# Shaping an antibody interface against a Psychrilyobacter DUF1413 protein

The target is a DUF1413 domain-containing protein from Psychrilyobacter. The site is a mostly helical surface, bordered by loop and strand residues, and the binder is an antibody Fv. All structures and outcomes here are model predictions, so experiments might show different effects on binding.

Target sequence: MEAYLEVALKEIKQLKSGENFTLQELFKNYEWESLDIMKRTTLERMFLHAVESGEAQGIIILKKNQEGQQVYQKE

Starting design: VH: QVQLQESGPGLVQPSQSLSITCTVSGFSLSDDFVHWVRQSPGKGLEWLGVIFDNGRTYYNAAFISRLSISKDNSKSQVFFKMNSLQTNDTAIYFCVRDTLAKPPFDYWGQGTLVTVSA VL: DVLMTQTPLSLPVSLGDQASISCRSSQTLSEGESFLFFEWYLQKPGQSPKLLIYKISDRYSGVPDRFSGSGSGTDFTLKISRVEAADLGVYYCFQSLYSPYTFGGGTKLEIK

Co-folded model of the target and the binder:
């Protein structure tokens, strides 16, 4: 799980200011499909904590989208 | 105020099915997760499974062959069904709230005692 | 499955004593952000479990500061600096990092 978090933290650095995203969108399809729903939930908790603690710098927490996924925004 | 309340049958005969309804208030089932946990003298607290905000489920492998969890968001109800009960399934059954953003398992129902006896 | 082993099973105390409860996990729960997935619960007689400590050491709302959690790796401790009657009951550690989620066997805090 820590390796997946590191991928997400690296990918957010490439986003443009104002870009909205979900955690799923930071991964290639085969990477995301390797995680069951329990692991995806664990990763989301880790990423949310990284945002709230400031480790994931410049990320705003938005409302969930229509599919129920947590949405974030790059400042 | 967040509340969860279980409603179950009390007494079940061996080999029968158990159905419990968890009624929630103070939060939306479309936003949060509900877990099921039971407590028995022989095995203490056991996690049974979860239904997520989007309706997907995940079950403890020890129970997967006989456990089904579903919900009705508009009624604020979660439904727990377990088949093929035996006497060692005698336990207090709890529904428990969970969310990504708040401390985990922060609200538990009162629990409902289910006794499996011939 | 992650085995959570609590000691002691029973902890008799006098009111005002210090108390220390141990939980050992069969897998490391403190690397990186794994600390997010370790909690302590208190179940008073006739009640459901109530959240006491989360993230290994963070007190839940309303929990007095005489409760403190600590630990790393596989070894975790809950301490109560001065036991009050309201603290009596069964304490459980819990992990939610690995499926299935697992609880410790419990430690009963009771009067001598």

Binder residues carry the prefix H: (heavy chain) or L: (light chain), and unprefixed residues belong to the target. Numbering is sequential along each chain.

In the starting design, CDR-H2 covers Ile37, Met38 and Thr41 and reaches Lys64, CDR-H3 meets Glu44 and Arg45, and CDR-L1 lies over Met46 and His49. Each candidate is made from the running best, initially this design, and compared with it.

## 1. H:Tyr58Phe and L:Phe37Leu

Combining H:Tyr58Phe in CDR-H2 with L:Phe37Leu in CDR-L1 is computed to be strongly unfavorable. Without the hydroxyl, H:Phe58 still rests against Ile37 and Met38 and adds Thr41. L:Phe37 lies against Thr42, Arg45 and Met46, whereas the leucine only grazes Met1 and Lys39 in a shifted pose. The lost ring may help to seat the binder.

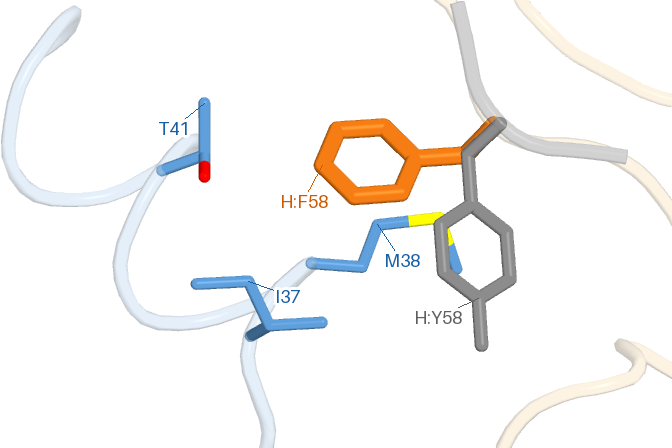
H:Tyr58Phe beside Ile37, Met38 and Thr41, with the old binder laid onto the new pose, the old side chain gray, the new one orange and target residues blue. The close-ups each come from a single predicted structure, whose polar contacts are dashed; the description keeps to bonds found in a majority of the models.

## 2. H:Asp98Met and L:Phe37Gln

The candidate carrying H:Asp98Met in CDR-H3 and L:Phe37Gln is a much poorer predicted binder. Neutral methionine cannot keep the aspartate's salt bridge to Arg45 and merely brushes Thr42. The glutamine leaves the phenylalanine's patch for faint contact with Met1 and Lys39. The binder adopts a different pose, plausibly because both chains loosen their hold on Arg45.

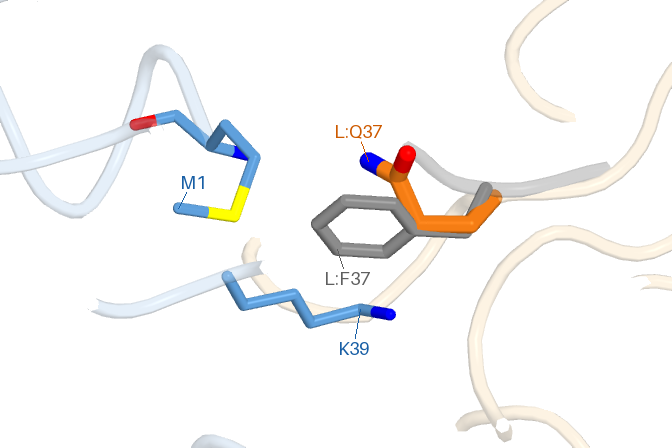
L:Phe37Gln with Met1 and Lys39, the old binder superposed on the new pose.

## 3. H:Arg56Gln and L:Glu33Tyr

H:Arg56Gln in CDR-H2 and L:Glu33Tyr in CDR-L1 are together computed to be favorable. The glutamine removes a positive charge near Arg40, although contact with Ile37 lightens. The tyrosine replaces a negative charge near Glu55 with a hydrogen bond to it, keeps the contacts with Leu5, Met46 and His49, and adds Ala50. Relief of repulsion at either position could contribute. Both mutations are carried forward in the new running best.

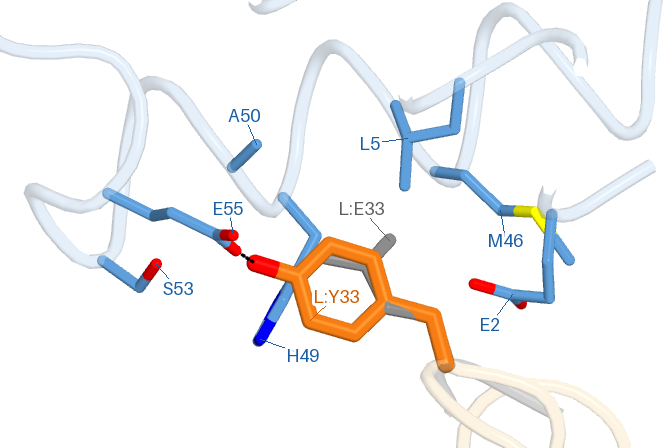
L:Glu33Tyr among Glu2, Leu5, Met46, His49, Ala50, Ser53 and Glu55.

## 4. H:Asp53Asn and H:Pro104Tyr

With H:Asp53Asn in CDR-H2 and H:Pro104Tyr in CDR-H3, the candidate is a better predicted binder and becomes the running best. The asparagine trades a salt bridge with Lys64 for a hydrogen bond to the Gly68 backbone. Neither residue at H:104 touches the target steadily, but nearby H:Leu100 gains a backbone hydrogen bond to Arg45, and H:Pro103 settles against that arginine. Removing a proline may let the loop adjust, though neither mutation is tested alone. The gain comes despite H:Phe33 leaving Thr41 and L:Tyr33 losing its backbone hydrogen bond to Glu2.

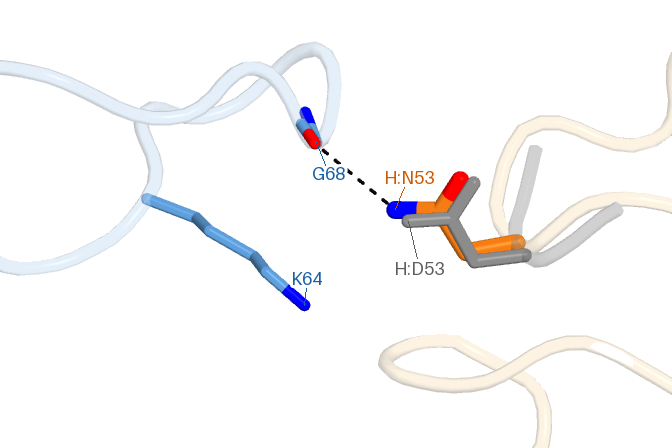
H:Asp53Asn beside Lys64 and Gly68.

## 5. H:Phe52Leu and L:Phe37Val

H:Phe52Leu in CDR-H2, paired with L:Phe37Val, gives a far poorer predicted binder. H:Phe52 covers Ile37, Met38 and Thr41, while leucine only skims Ile37 and Thr41. The valine makes no steady contact, and H:Leu100 loses its hydrogen bond to Arg45. These smaller side chains seem unable to fill the space the rings occupy.

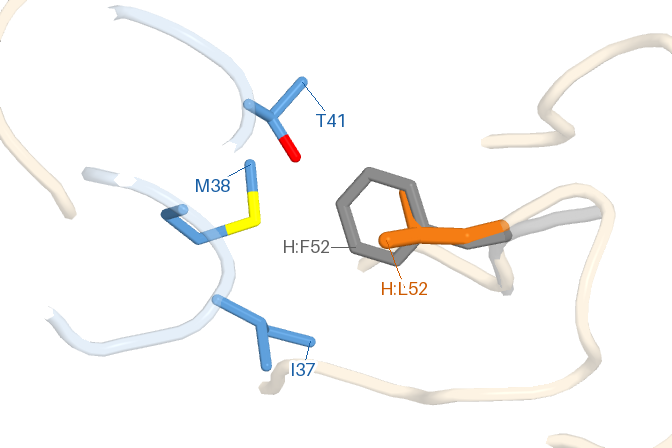
H:Phe52Leu with Ile37, Met38 and Thr41.

## 6. H:Asp98Ser and L:Tyr33Leu

Introducing H:Asp98Ser and L:Tyr33Leu is computed to be highly unfavorable. Serine, short and uncharged, forfeits the Arg45 salt bridge. Leucine gives up the tyrosine's packing and its bond to Glu55, lying instead against Ala3 and Tyr4. Elsewhere, H:Leu100 leaves Glu44 and L:Phe35 leaves His49.

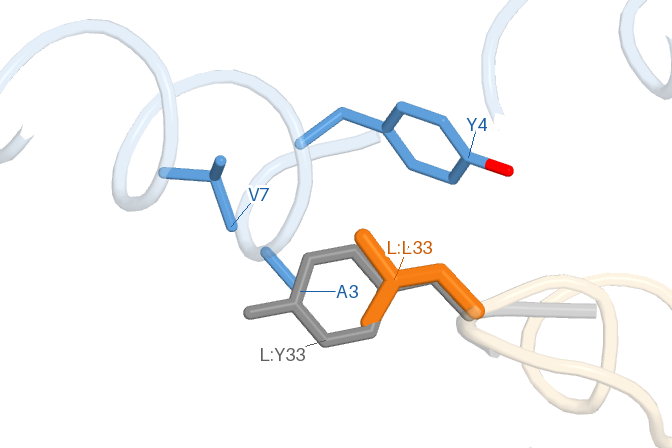
L:Tyr33Leu near Ala3, Tyr4 and Val7, the old binder overlaid on the new pose.

## 7. H:Phe52Tyr and H:Ala101Pro

A poorer predicted binder results from H:Phe52Tyr and the CDR-H3 mutation H:Ala101Pro. The tyrosine keeps Ile37 and Thr41 but loses Met38. Proline meets Leu48 more fully than alanine does, and H:Tyr58 gains a hydrogen bond to Asp36. However, H:Thr99 and H:Leu100 lose their backbone hydrogen bonds to Arg45, perhaps because the proline constrains the loop.

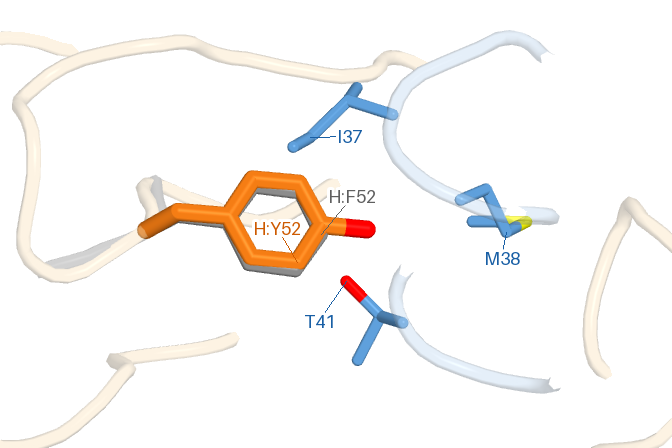
H:Phe52Tyr beside Ile37, Met38 and Thr41.

## 8. H:Asn53Asp and H:Asp98Thr

The reversion H:Asn53Asp, together with H:Asp98Thr, is computed to be strongly unfavorable. Threonine loses the salt bridge to Arg45. In a different pose, H:Asp53 pairs with that arginine, replacing the asparagine's bond to Gly68. A charge offered from CDR-H2 apparently cannot stand in for the one in CDR-H3.

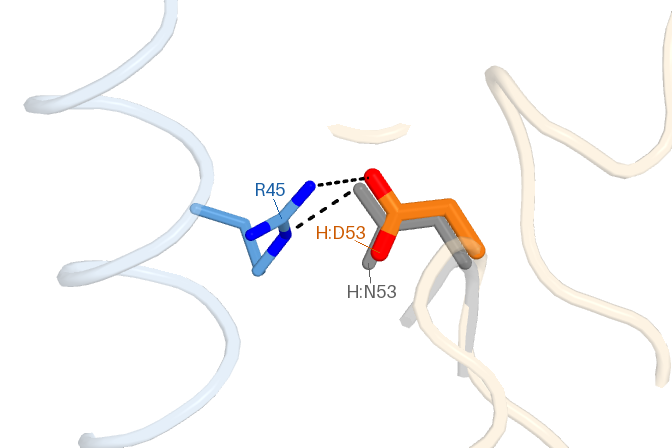
H:Asn53Asp and Arg45, with the old binder laid onto the new pose.

## 9. H:Phe52Leu and H:Pro103Ala

This candidate joins H:Phe52Leu to H:Pro103Ala in CDR-H3 and is a poorer predicted binder. The leucine again loses Met38 and scarcely reaches Ile37 and Thr41, while alanine preserves the proline's contact with Arg45. The penalty is smaller than in candidate 5, which shares the leucine, suggesting that L:Phe37Val costs more than H:Pro103Ala.

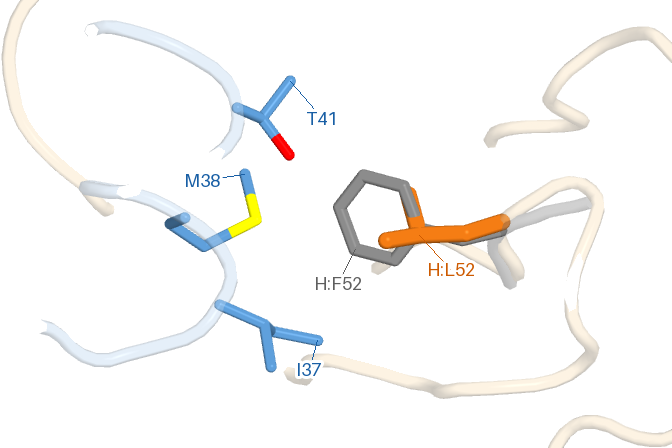
H:Phe52Leu alongside Ile37, Met38 and Thr41.

## 10. H:Asp98Val and L:Phe37Leu

H:Asp98Val with L:Phe37Leu is computed to be very unfavorable. Valine reduces the Arg45 salt bridge to a glancing contact, and leucine loses Met46 and only brushes Thr42 and Arg45. The backbone bonds from H:Thr99 and H:Leu100 to Arg45 also disappear. Hydrophobicity alone seems insufficient around this arginine.

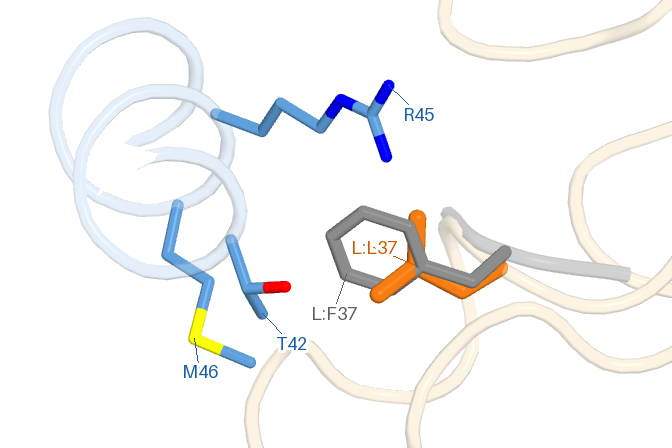
L:Phe37Leu with Thr42, Arg45 and Met46.

## 11. H:Pro103Val and L:Phe37Gln

Pairing H:Pro103Val with L:Phe37Gln yields a much poorer predicted binder. Valine stays against Arg45, as proline does, but the polar glutamine loses Met46 and hardly reaches Thr42 or Arg45. H:Leu100 also loses its bond to Arg45. The contacts point toward the missing ring, without clearing the valine.

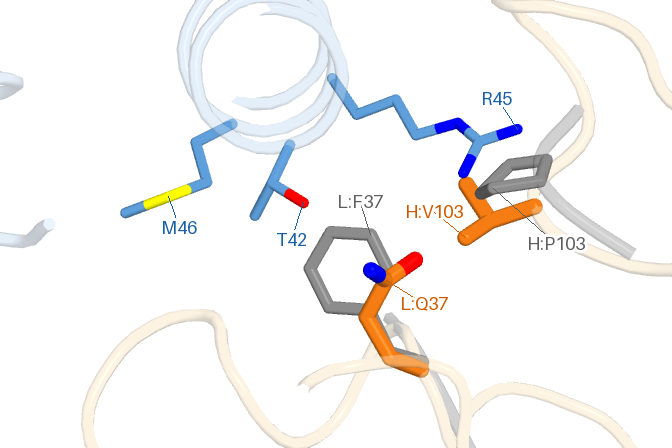
L:Phe37Gln and H:Pro103Val near Thr42, Arg45 and Met46.

## 12. H:Pro103Ile and L:Leu36Phe

H:Pro103Ile and the CDR-L1 mutation L:Leu36Phe are computed to be unfavorable by a wide margin. Isoleucine loses the proline's contact with Arg45, and phenylalanine keeps the leucine's contact with His49 but not Met46. H:Leu100 again loses its bond to Arg45. Both side chains grow yet touch less of the target, which suggests a mismatch in shape.

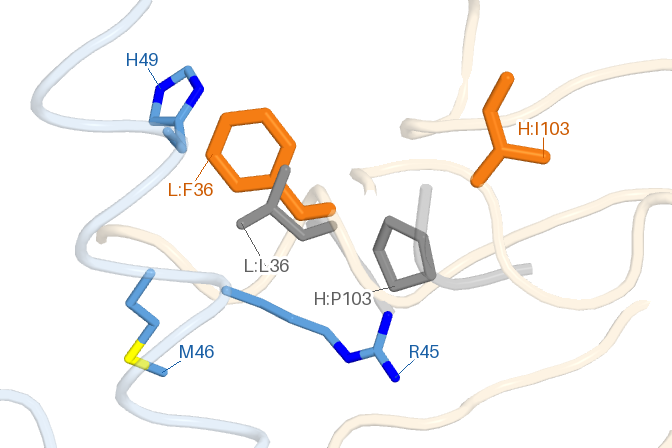
L:Leu36Phe and H:Pro103Ile with Arg45, Met46 and His49.

## 13. L:Ser34Glu and L:Leu97Phe

The combination of L:Ser34Glu in CDR-L1 and L:Leu97Phe in CDR-L3 is computed to be roughly neutral. Glutamate drops the serine's faint contact with Met46. Phenylalanine rests against Met1 and Thr42, where leucine only grazes Thr42 and Met46. L:Ser30 and L:Glu31 gain hydrogen bonds to Glu2, while L:Tyr33 loses Ala50. The contacts do not explain why these gains bring no benefit, and neither mutation is kept.

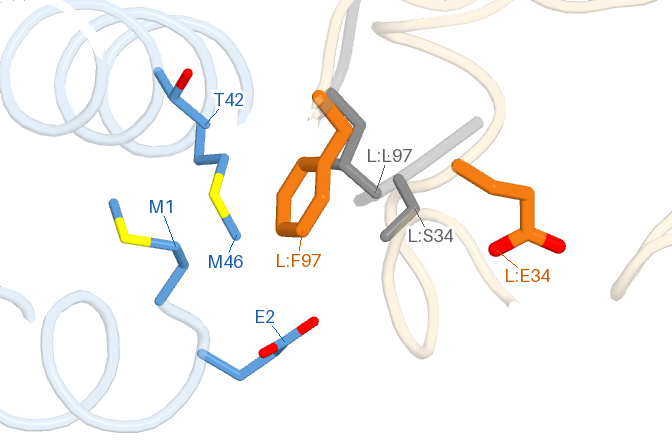
L:Leu97Phe and L:Ser34Glu among Met1, Glu2, Thr42 and Met46.

## 14. H:Leu100Trp and L:Tyr33Val

With H:Leu100Trp in CDR-H3 and L:Tyr33Val, the candidate is a far poorer predicted binder. Tryptophan retains the leucine's contacts with Glu44, Arg45 and Leu48 and extends to Lys64 and Gln70. Valine keeps only Met46, surrendering Leu5, His49, Ala50 and the bond to Glu55. Losing the tyrosine is the likelier cause, but the tryptophan's own effect is unresolved.

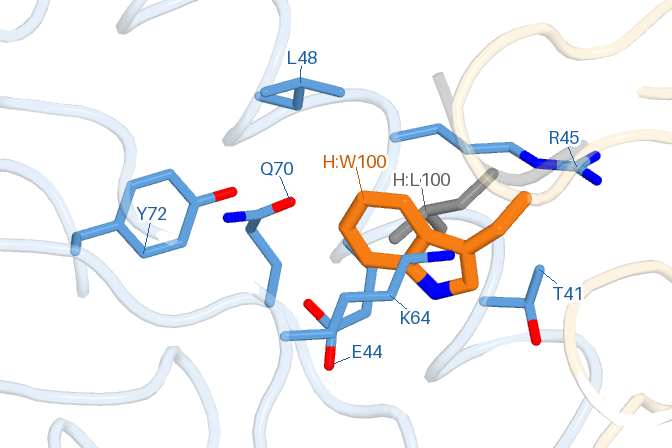
H:Leu100Trp with target residues including Glu44, Arg45, Leu48, Lys64 and Gln70.

## 15. H:Thr99Ile and L:Tyr101Gln

H:Thr99Ile in CDR-H3 and L:Tyr101Gln in CDR-L3 leave predicted binding about the same. Isoleucine keeps the hydrogen bond to Arg45, which comes from the binder's backbone. Glutamine touches Met38 more lightly than tyrosine does, so that ring may be dispensable, or its loss may be offset by new heavy-chain contacts with Thr41 and Asp36. The running best is unchanged.

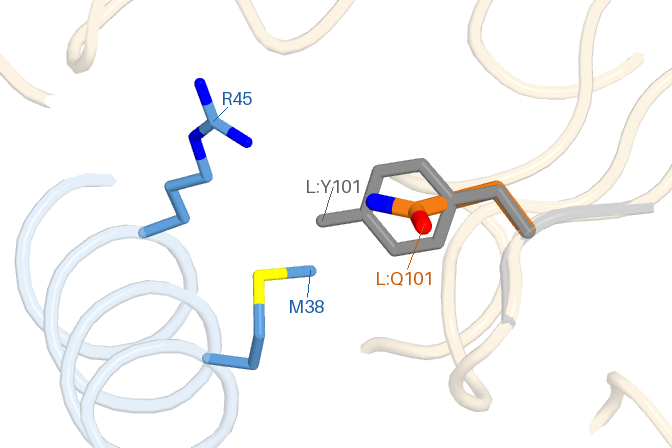
L:Tyr101Gln with Met38 and Arg45.

## 16. H:Pro103Trp and L:Phe37Gln

Together, H:Pro103Trp and L:Phe37Gln are computed to be strongly unfavorable. Both original residues lie against Arg45, but the candidate cannot be placed reliably on the target, so there are no new contacts to explain the result. Crowding by tryptophan and loss of the phenylalanine ring are both possible causes.

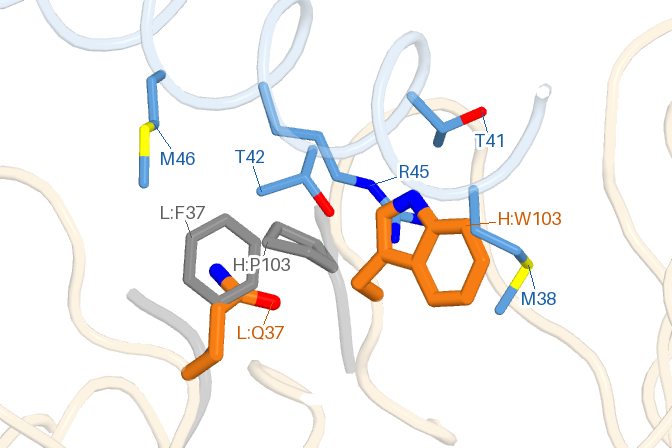
L:Phe37Gln and H:Pro103Trp near Met38, Thr41, Thr42, Arg45 and Met46, with the candidate laid onto the earlier design's pose.

## 17. H:Pro103Ala and L:Leu97Asp

The candidate bearing H:Pro103Ala and L:Leu97Asp is a poorer predicted binder. Alanine again keeps contact with Arg45. Aspartate loses the leucine's light touch on Thr42 and Met46, and L:Tyr33 leaves Ala50. These small changes explain little; a charge at the interface with no target partner, or a more flexible CDR-H3, may be responsible.

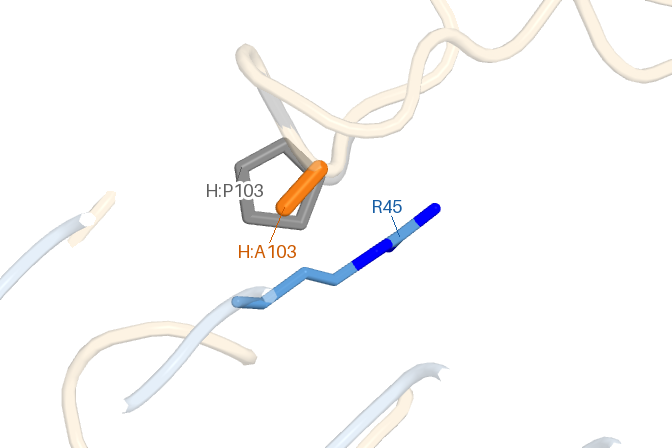
H:Pro103Ala beside Arg45.

## The resulting design and the target's preferences

Candidate 4 is the overall best, carrying H:Asp53Asn, H:Arg56Gln, H:Pro104Tyr and L:Glu33Tyr. It is a far better predicted binder than the starting design, and its interface is modelled with confidence.

Final design: VH: QVQLQESGPGLVQPSQSLSITCTVSGFSLSDDFVHWVRQSPGKGLEWLGVIFNNGQTYYNAAFISRLSISKDNSKSQVFFKMNSLQTNDTAIYFCVRDTLAKPYFDYWGQGTLVTVSA VL: DVLMTQTPLSLPVSLGDQASISCRSSQTLSEGYSFLFFEWYLQKPGQSPKLLIYKISDRYSGVPDRFSGSGSGTDFTLKISRVEAADLGVYYCFQSLYSPYTFGGGTKLEIK

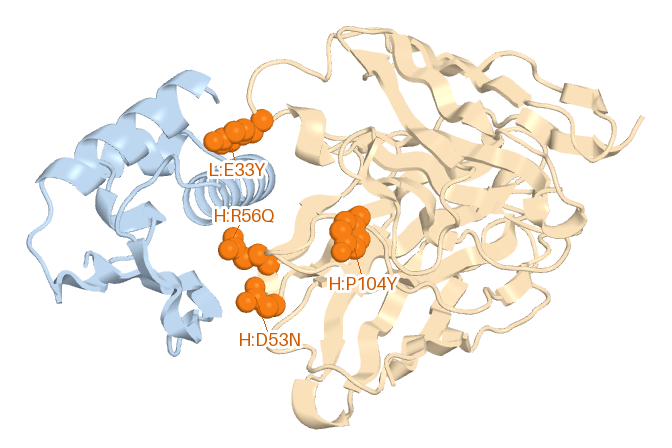
The whole final complex, with the target pale blue, the binder pale orange and the side chains that differ from the start as orange spheres.

Because mutations come in pairs, preferences at single positions are inferences. Most consistently, the predictions favor an interface built around Arg45: aspartate at H:98 for the salt bridge, phenylalanine at L:37 across Thr42, Arg45 and Met46, and a CDR-H3 shape that offers backbone hydrogen bonds from H:99 and H:100, with proline at H:103 alongside. Every candidate replacing H:Asp98 or L:Phe37 is a much poorer predicted binder.

On either side, the predictions favor phenylalanine at H:52 over Ile37, Met38 and Thr41, leucine at L:36 against Met46 and His49, and tyrosine at L:33, which combines broad packing with a hydrogen bond to Glu55. Neutral amides at H:53 and H:56 and tyrosine at H:104 belong to the favorable pairs, while L:34, L:101 and the side chain of H:99 appear more tolerant.

The predictions argue against like charges near Arg40 and Glu55, smaller side chains in place of the aromatics at H:52, L:33 and L:37, and, less certainly, proline at H:101 or aspartate at L:97. They favor preserving the contacts around Arg45 and Met46 over adding new ones at the edge of the site.